# Mutating a nanobody against ribosomal protein uL18

Target, large ribosomal subunit protein uL18: MKYTRKDSIIKRHRRVRKKVFGTSERPRLSVFRSNMHIYAQVIDDTKQHTLVAASTLEAEVKSTIKSGANCDASIQIGKLIAQRSLEKGIEKVVFDRGGNLYHGRVKALAEAAREAGLDF

Starting nanobody, numbered sequentially along the chain: EVKLVESGGGLVQPGGSLRLSCAASGSISADGPMGWYRQTPGKQRDLVADIFTPDFTIYGDSVKGRFTISRDNTKNTVYLQMNSLKPEDTAVYYCYGEDDDDKKYWGQGTQVTVSS

All structures and binding effects here come from computation rather than measurement.

## Candidate 1

p.Phe52Val/p.Tyr59Gln/p.Glu98Asn scores below the starting design. In CDR2, the original Phe52 rests against target Phe32, Arg33, Ser34 and Tyr39, whereas binder Tyr59 and Glu98 make little or no contact. Valine offers much less surface than an aromatic ring, making it the natural suspect, but the candidate has no reliable binding pose to inspect.

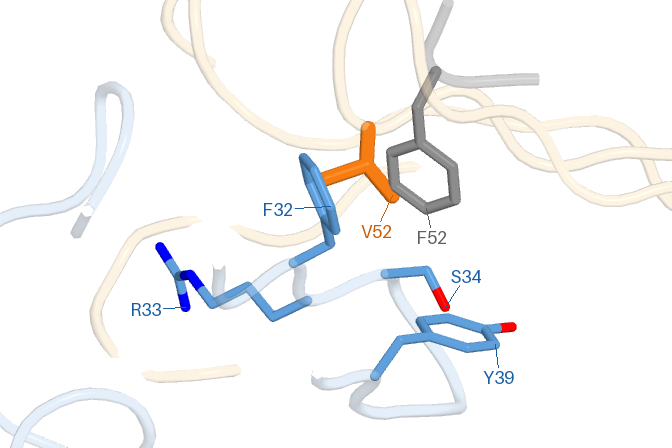
p.Phe52Val beside target Phe32, Arg33, Ser34 and Tyr39, with the old side chain gray, the new one orange and target residues blue. Only one of the repeated predictions is pictured each time, with dashes for its possible hydrogen bonds; only those that persist from model to model count as bonds in the text.

## Candidate 2

p.Asp50Gln/p.Phe56Pro is predicted to impair binding. In CDR2, Asp50 hydrogen-bonds to target Ser34, and Phe56 lies against target Phe32 and Tyr39. Glutamine is longer and uncharged, while proline removes the aromatic surface and constrains the backbone. Either could explain why the model no longer settles on a complex.

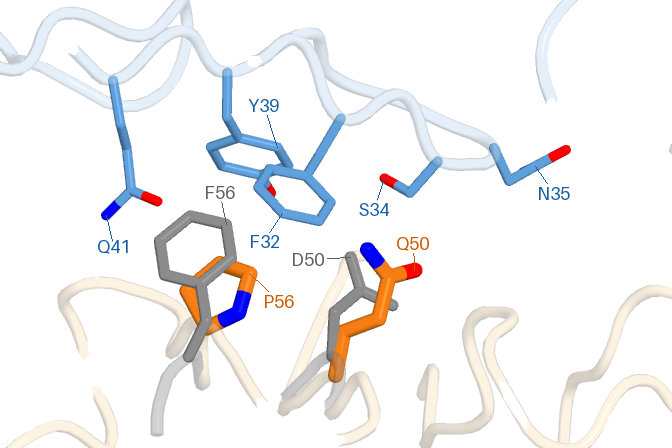
p.Asp50Gln/p.Phe56Pro overlaid on the earlier pose, near target Phe32, Ser34 and Tyr39.

## Candidate 3

With p.Asp31Asn/p.Tyr96Arg/p.Asp102Pro, the nanobody scores below the working design, which is still the original. The mutations remove the charges behind salt bridges from Asp31 (CDR1) to target Arg17 and from Asp102 (CDR3) to target Arg15 and Arg33. They also replace the CDR3 ring touching target Asn35. The pose becomes uncertain, and no single mutation can be blamed.

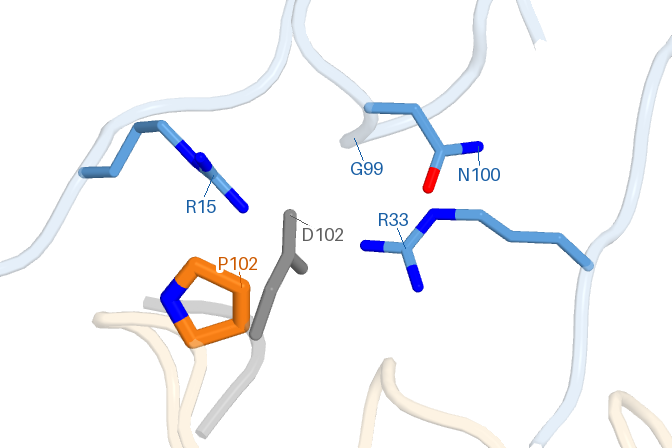
p.Asp102Pro overlaid on the earlier pose, near target Arg15, Arg33, Gly99 and Asn100.

## Candidate 4

p.Phe52Leu/p.Tyr96Phe is expected to impair binding. Leucine keeps binder position 52 hydrophobic, and phenylalanine keeps the ring that meets target Asn35, yet no dependable pose emerges. The flat shape of Phe52, the hydroxyl of Tyr96, or both may matter.

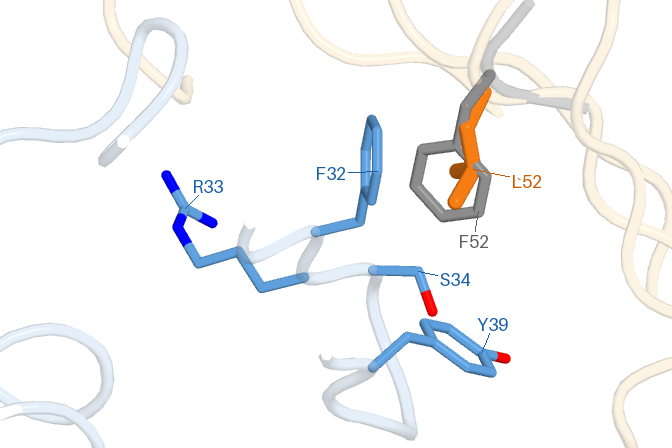
p.Phe52Leu overlaid on the earlier pose, beside target Phe32, Arg33, Ser34 and Tyr39.

## Candidate 5

p.Asp31Phe/p.Lys104Thr scores below the working design. Phenylalanine cannot reproduce Asp31's salt bridge to target Arg17, and threonine may be too short to make the hydrogen bond from CDR3 Lys104 to target Asn35. These explanations are inferences, since the candidate's placement is unresolved.

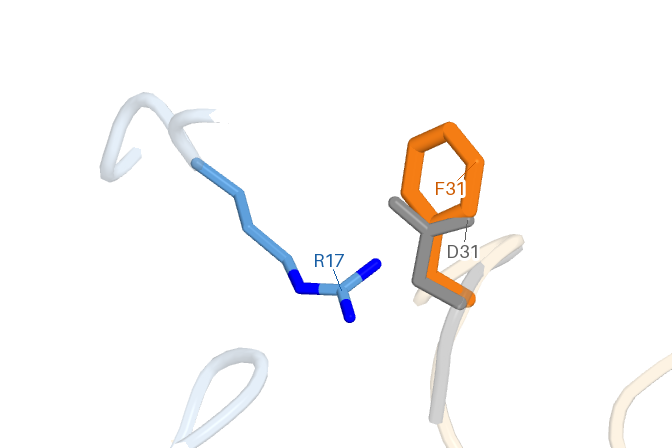
p.Asp31Phe overlaid on the earlier pose, near target Arg17.

## Candidate 6

For the CDR3 combination p.Tyr96Gln/p.Asp100Tyr/p.Lys104Leu, the prediction is impaired binding. Binder Tyr96 and Lys104 both engage target Asn35, and Asp100 has a backbone hydrogen bond with target Arg15. Losing a ring and a hydrogen-bond donor around Asn35 could be costly, as could losing an acid near arginines, but there is no trustworthy pose to check.

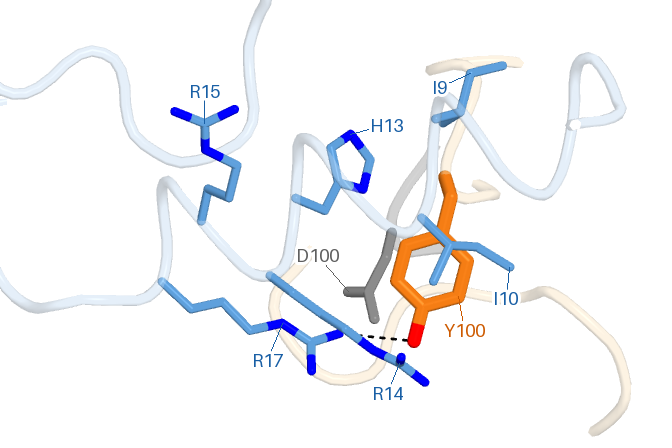
p.Asp100Tyr with target Ile10, His13, Arg14, Arg15 and Arg17.

## Candidate 7

p.Phe52Glu/p.Ile58His/p.Lys104Glu scores below the working design, which remains the starting sequence. Polar side chains replace CDR2's Phe52 and Ile58, both of which touch target Tyr39, and the lysine bonded to target Asn35 becomes an acid. The pose is again uncertain, suggesting that extra negative charge cannot make up for those contacts, even on a basic target.

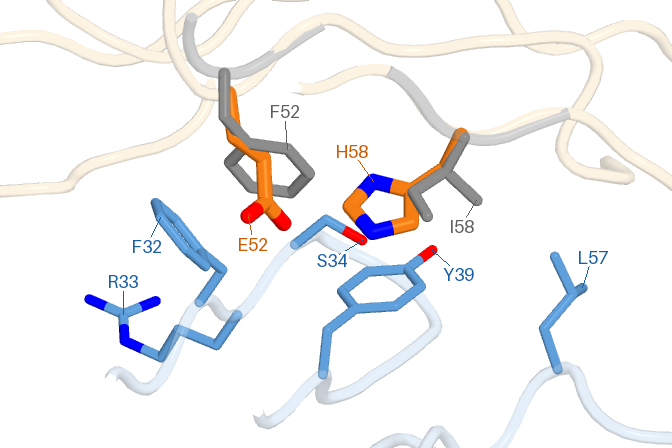
p.Phe52Glu/p.Ile58His overlaid on the earlier pose, near target Phe32, Arg33, Tyr39 and Leu57.

## Candidate 8

p.Ile58Leu/p.Glu98Leu scores about level with the working design. Binder Leu58 keeps the contact with target Tyr39 and adds Leu57. Where Glu98 only grazed target Arg33, Leu98 meets Ser34 and Asn35. The pose shifts, bringing binder Pro33 and Asp99 to target Arg33 and pairing binder Asp102 with target Arg105, while framework Tyr37 loses target Met36. The new contacts bring no net gain, so neither mutation is kept.

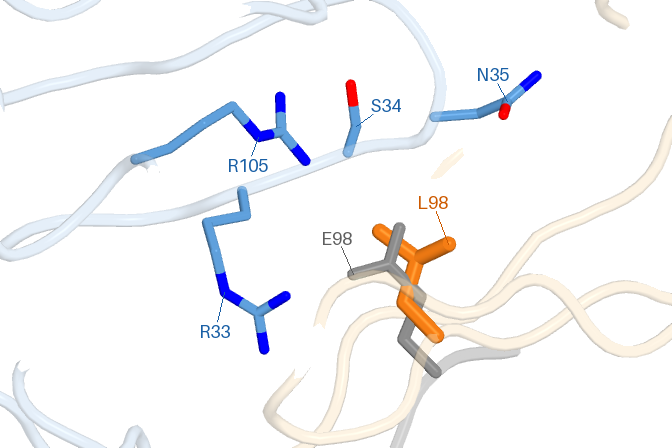
p.Glu98Leu near target Arg33, Ser34, Asn35 and Arg105, with the old binder overlaid on the new pose.

## Candidate 9

p.Pro54Asn/p.Tyr59Gln is predicted to improve binding and becomes the working design. Neither CDR2 position had a steady contact before. Asn54 still has none, and Gln59 only brushes target Leu57. Elsewhere, binder Asp50 gains a hydrogen bond to target Tyr39, and binder Asp31 nestles against target Arg17. The benefit may be indirect, through how CDR2 sits, and cannot be assigned to either mutation.

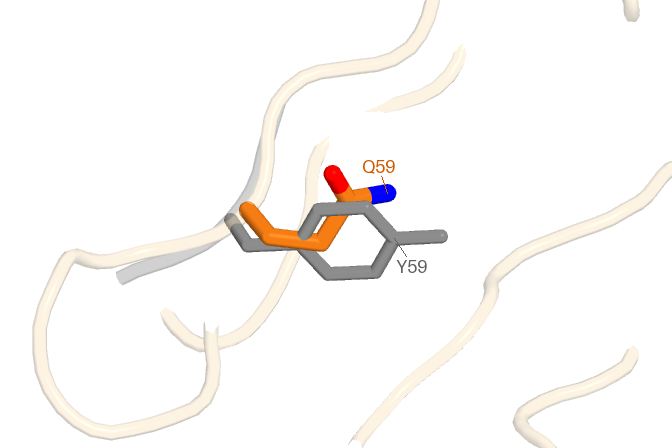
p.Tyr59Gln, with no target residue close enough to be drawn.

## Candidate 10

Adding p.Ile58Pro/p.Asp100Glu gives a design that scores above candidate 9, and both mutations are carried forward. Binder Pro58 preserves the contact with target Tyr39. Asp100 has no steady partner in candidate 9, but Glu100 touches target Ile10 and forms a salt bridge with Arg14. Glutamate's longer reach is a plausible reason for the gain, though proline may contribute too.

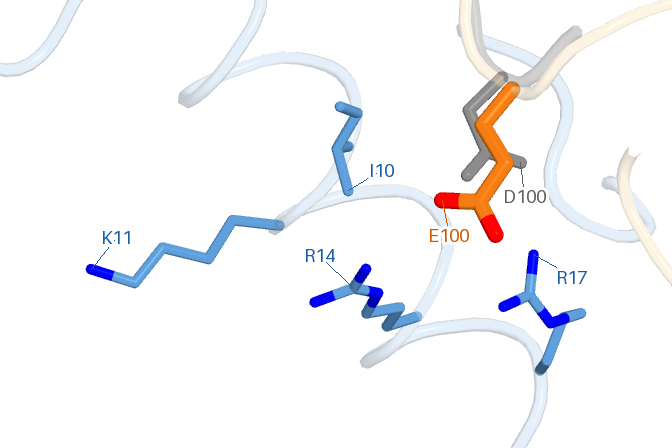
p.Asp100Glu with target Ile10, Lys11, Arg14 and Arg17.

## Candidate 11

p.Pro33Leu/p.Asp50Tyr/p.Pro58Trp scores far below the working design. Binder Pro33, in CDR1, sits against target Ser34, Asp50 hydrogen-bonds to both Ser34 and Tyr39, and Pro58 touches Tyr39. Every replacement is larger, so crowding and the loss of the carboxylate are reasonable guesses. The model cannot place this candidate with confidence.

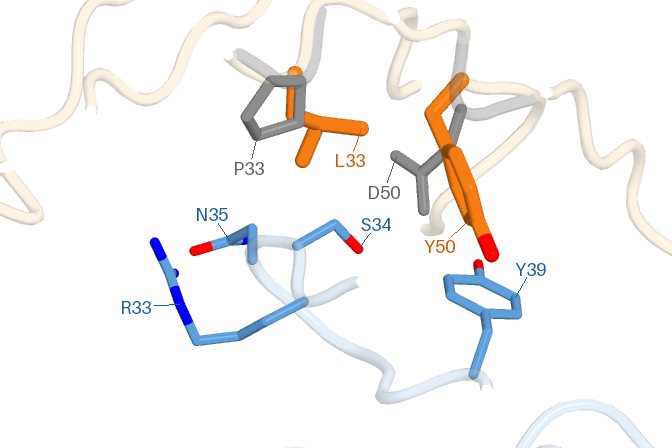
p.Pro33Leu/p.Asp50Tyr overlaid on the earlier pose, near target Arg33, Ser34, Asn35 and Tyr39.

## Candidate 12

p.Gly32Asn/p.Asp102Pro is predicted to impair binding relative to candidate 10. In CDR1, Asn32 finds no steady partner, just like the glycine before it. Binder Pro102 exchanges a salt bridge to target Arg33 for a glancing touch, and binder Pro33 loses target Ser34. In this setting, contacts appear to be given up with nothing in return.

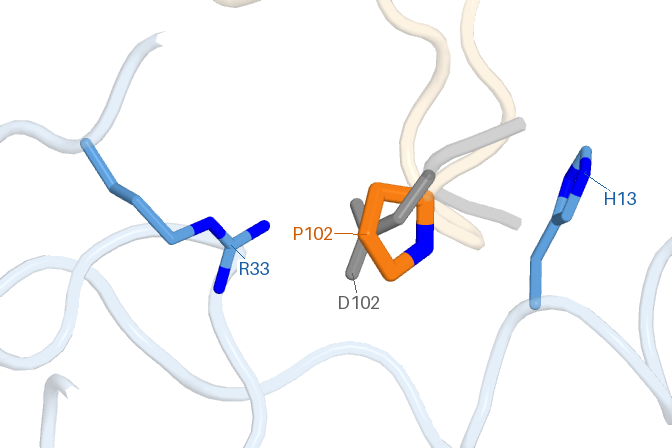
p.Asp102Pro with target His13 and Arg33.

## Candidate 13

p.Ser29Leu/p.Asp50Ser/p.Phe52Tyr lands far below the working design in score. Binder Ser29, in CDR1, has no steady contact to lose. Serine at 50 may not reach target Ser34 and Tyr39 as aspartate does, and tyrosine at 52 adds a hydroxyl to a ring lying against target Phe32, Arg33 and Tyr39. Without a credible pose, the cause stays open.

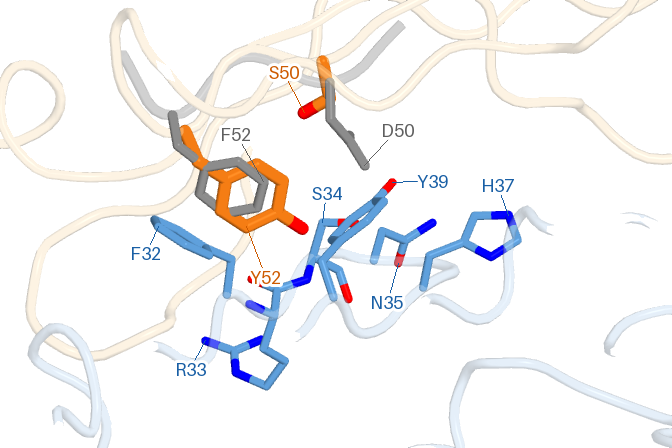
p.Asp50Ser/p.Phe52Tyr overlaid on the earlier pose, near target Phe32, Arg33, Ser34 and Tyr39.

## Candidate 14

p.Gly32Asn/p.Asp55Gly is expected to impair binding severely, leaving candidate 10 in place. Neither binder position has a steady contact before or after. The pose shifts and binder Pro33 again loses target Ser34, but the contacts do not account for so large a drop.

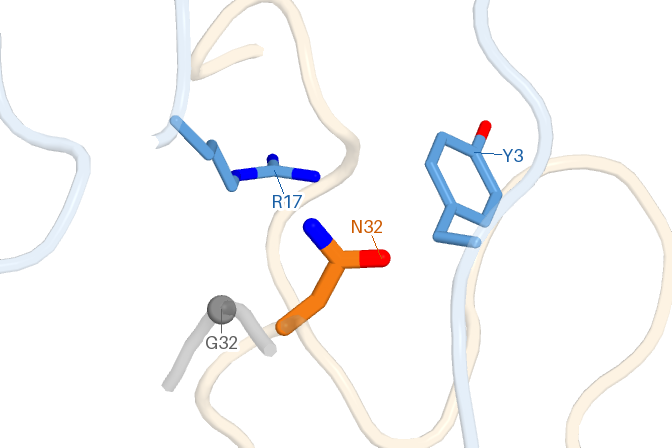
p.Gly32Asn with target Tyr3 and Arg17.

## Candidate 15

p.Gly32Asn/p.Pro33Ala/p.Asp102Pro scores far above candidate 10 and becomes the working design. Binder Asn32 now hydrogen-bonds to target Asn100 and the backbone of Gly99, while Ala33 maintains the contact with target Ser34. Binder Pro102 lies against target Arg33 in place of the salt bridge. Binder Glu98 and Asp99 also engage that arginine, and binder Glu100 meets target Asn100.

The only difference from candidate 12 is p.Pro33Ala, so that mutation reverses the outcome in this background. Removing the proline's constraint plausibly lets CDR1 bring Asn32 to its partners. Whether alanine helps without the other two mutations is untested.

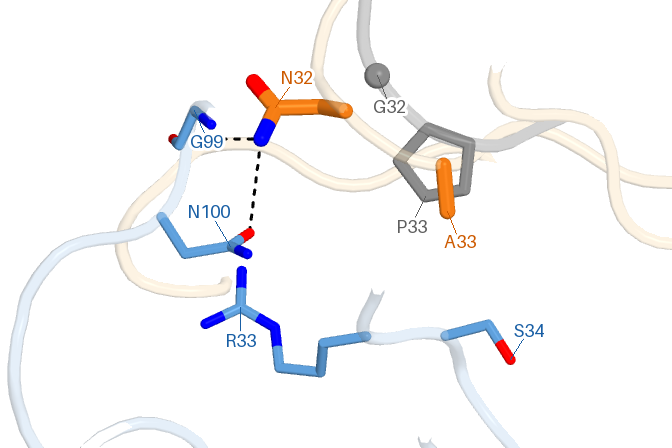
p.Gly32Asn/p.Pro33Ala with target Arg33, Ser34, Gly99 and Asn100.

## Candidate 16

p.Pro102Glu/p.Lys104Ile is predicted to impair binding sharply and is not kept. Binder Glu102 adds a salt bridge to target Arg33, and framework Leu47 reaches target Leu57. However, binder Ile104 can only touch target Asn35 where lysine hydrogen-bonded to it. Binder Asp31 also loses its bridge to target Arg17, Asn32 its bond to target Gly99, and Glu98 its close contact with target Arg33. The new ion pair seems not to repay these wider losses.

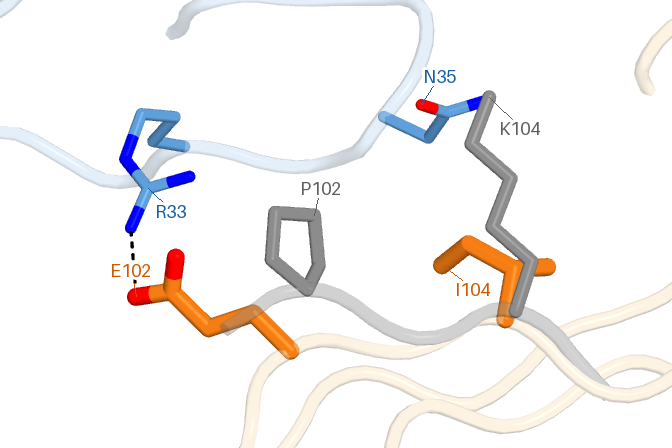
p.Pro102Glu/p.Lys104Ile near target Arg33 and Asn35, with the old binder overlaid on the new pose.

## What this target wants from a binder

The best design is candidate 15, which scores far above the start and has a confidently modelled interface. It carries p.Gly32Asn/p.Pro33Ala/p.Pro54Asn/p.Ile58Pro/p.Tyr59Gln/p.Asp100Glu/p.Asp102Pro.

Final sequence: EVKLVESGGGLVQPGGSLRLSCAASGSISADNAMGWYRQTPGKQRDLVADIFTNDFTPQGDSVKGRFTISRDNTKNTVYLQMNSLKPEDTAVYYCYGEDEDPKKYWGQGTQVTVSS

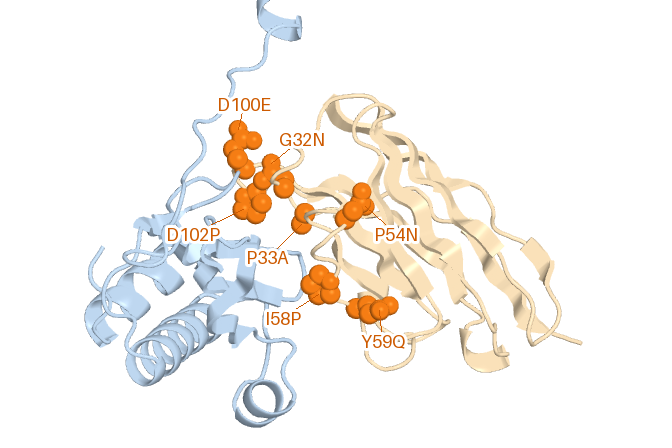
The whole final complex, with the target pale blue, the binder pale orange and side chains that differ from the start as orange spheres.

The predictions favor covering target Phe32 and Tyr39 with the binder's aromatic Phe52 and Phe56, with a modest nonpolar residue such as Pro58 alongside. They favor binder Asp50 for hydrogen bonds to target Ser34 and Tyr39. Target Asn35 is surrounded by binder Tyr37, Tyr96 and Trp106, with Lys104 donating a hydrogen bond.

In CDR1, the favored arrangement is an acid at 31 for target Arg17, asparagine at 32 for target Gly99 and Asn100, and a small alanine at 33. In CDR3, Glu98 supplies the salt bridge to target Arg33 and Pro102 rests against it. Binder residues 99 to 101 add hydrogen bonds involving backbone atoms with target Arg33, Leu101 and His103. Binder Glu100 ends up in this network rather than paired with target Arg14.

The predictions disfavor replacing binder Asp31, Asp50, Phe52, Phe56, Tyr96 or Lys104. Every candidate that does so scores lower, although always with other mutations present. They also argue against adding bulk around target Ser34 and Tyr39, or adding acids simply because the target is basic. Above all, they favor judging neighboring loop mutations together, since Asn32 finds its partners only when Ala33 is beside it.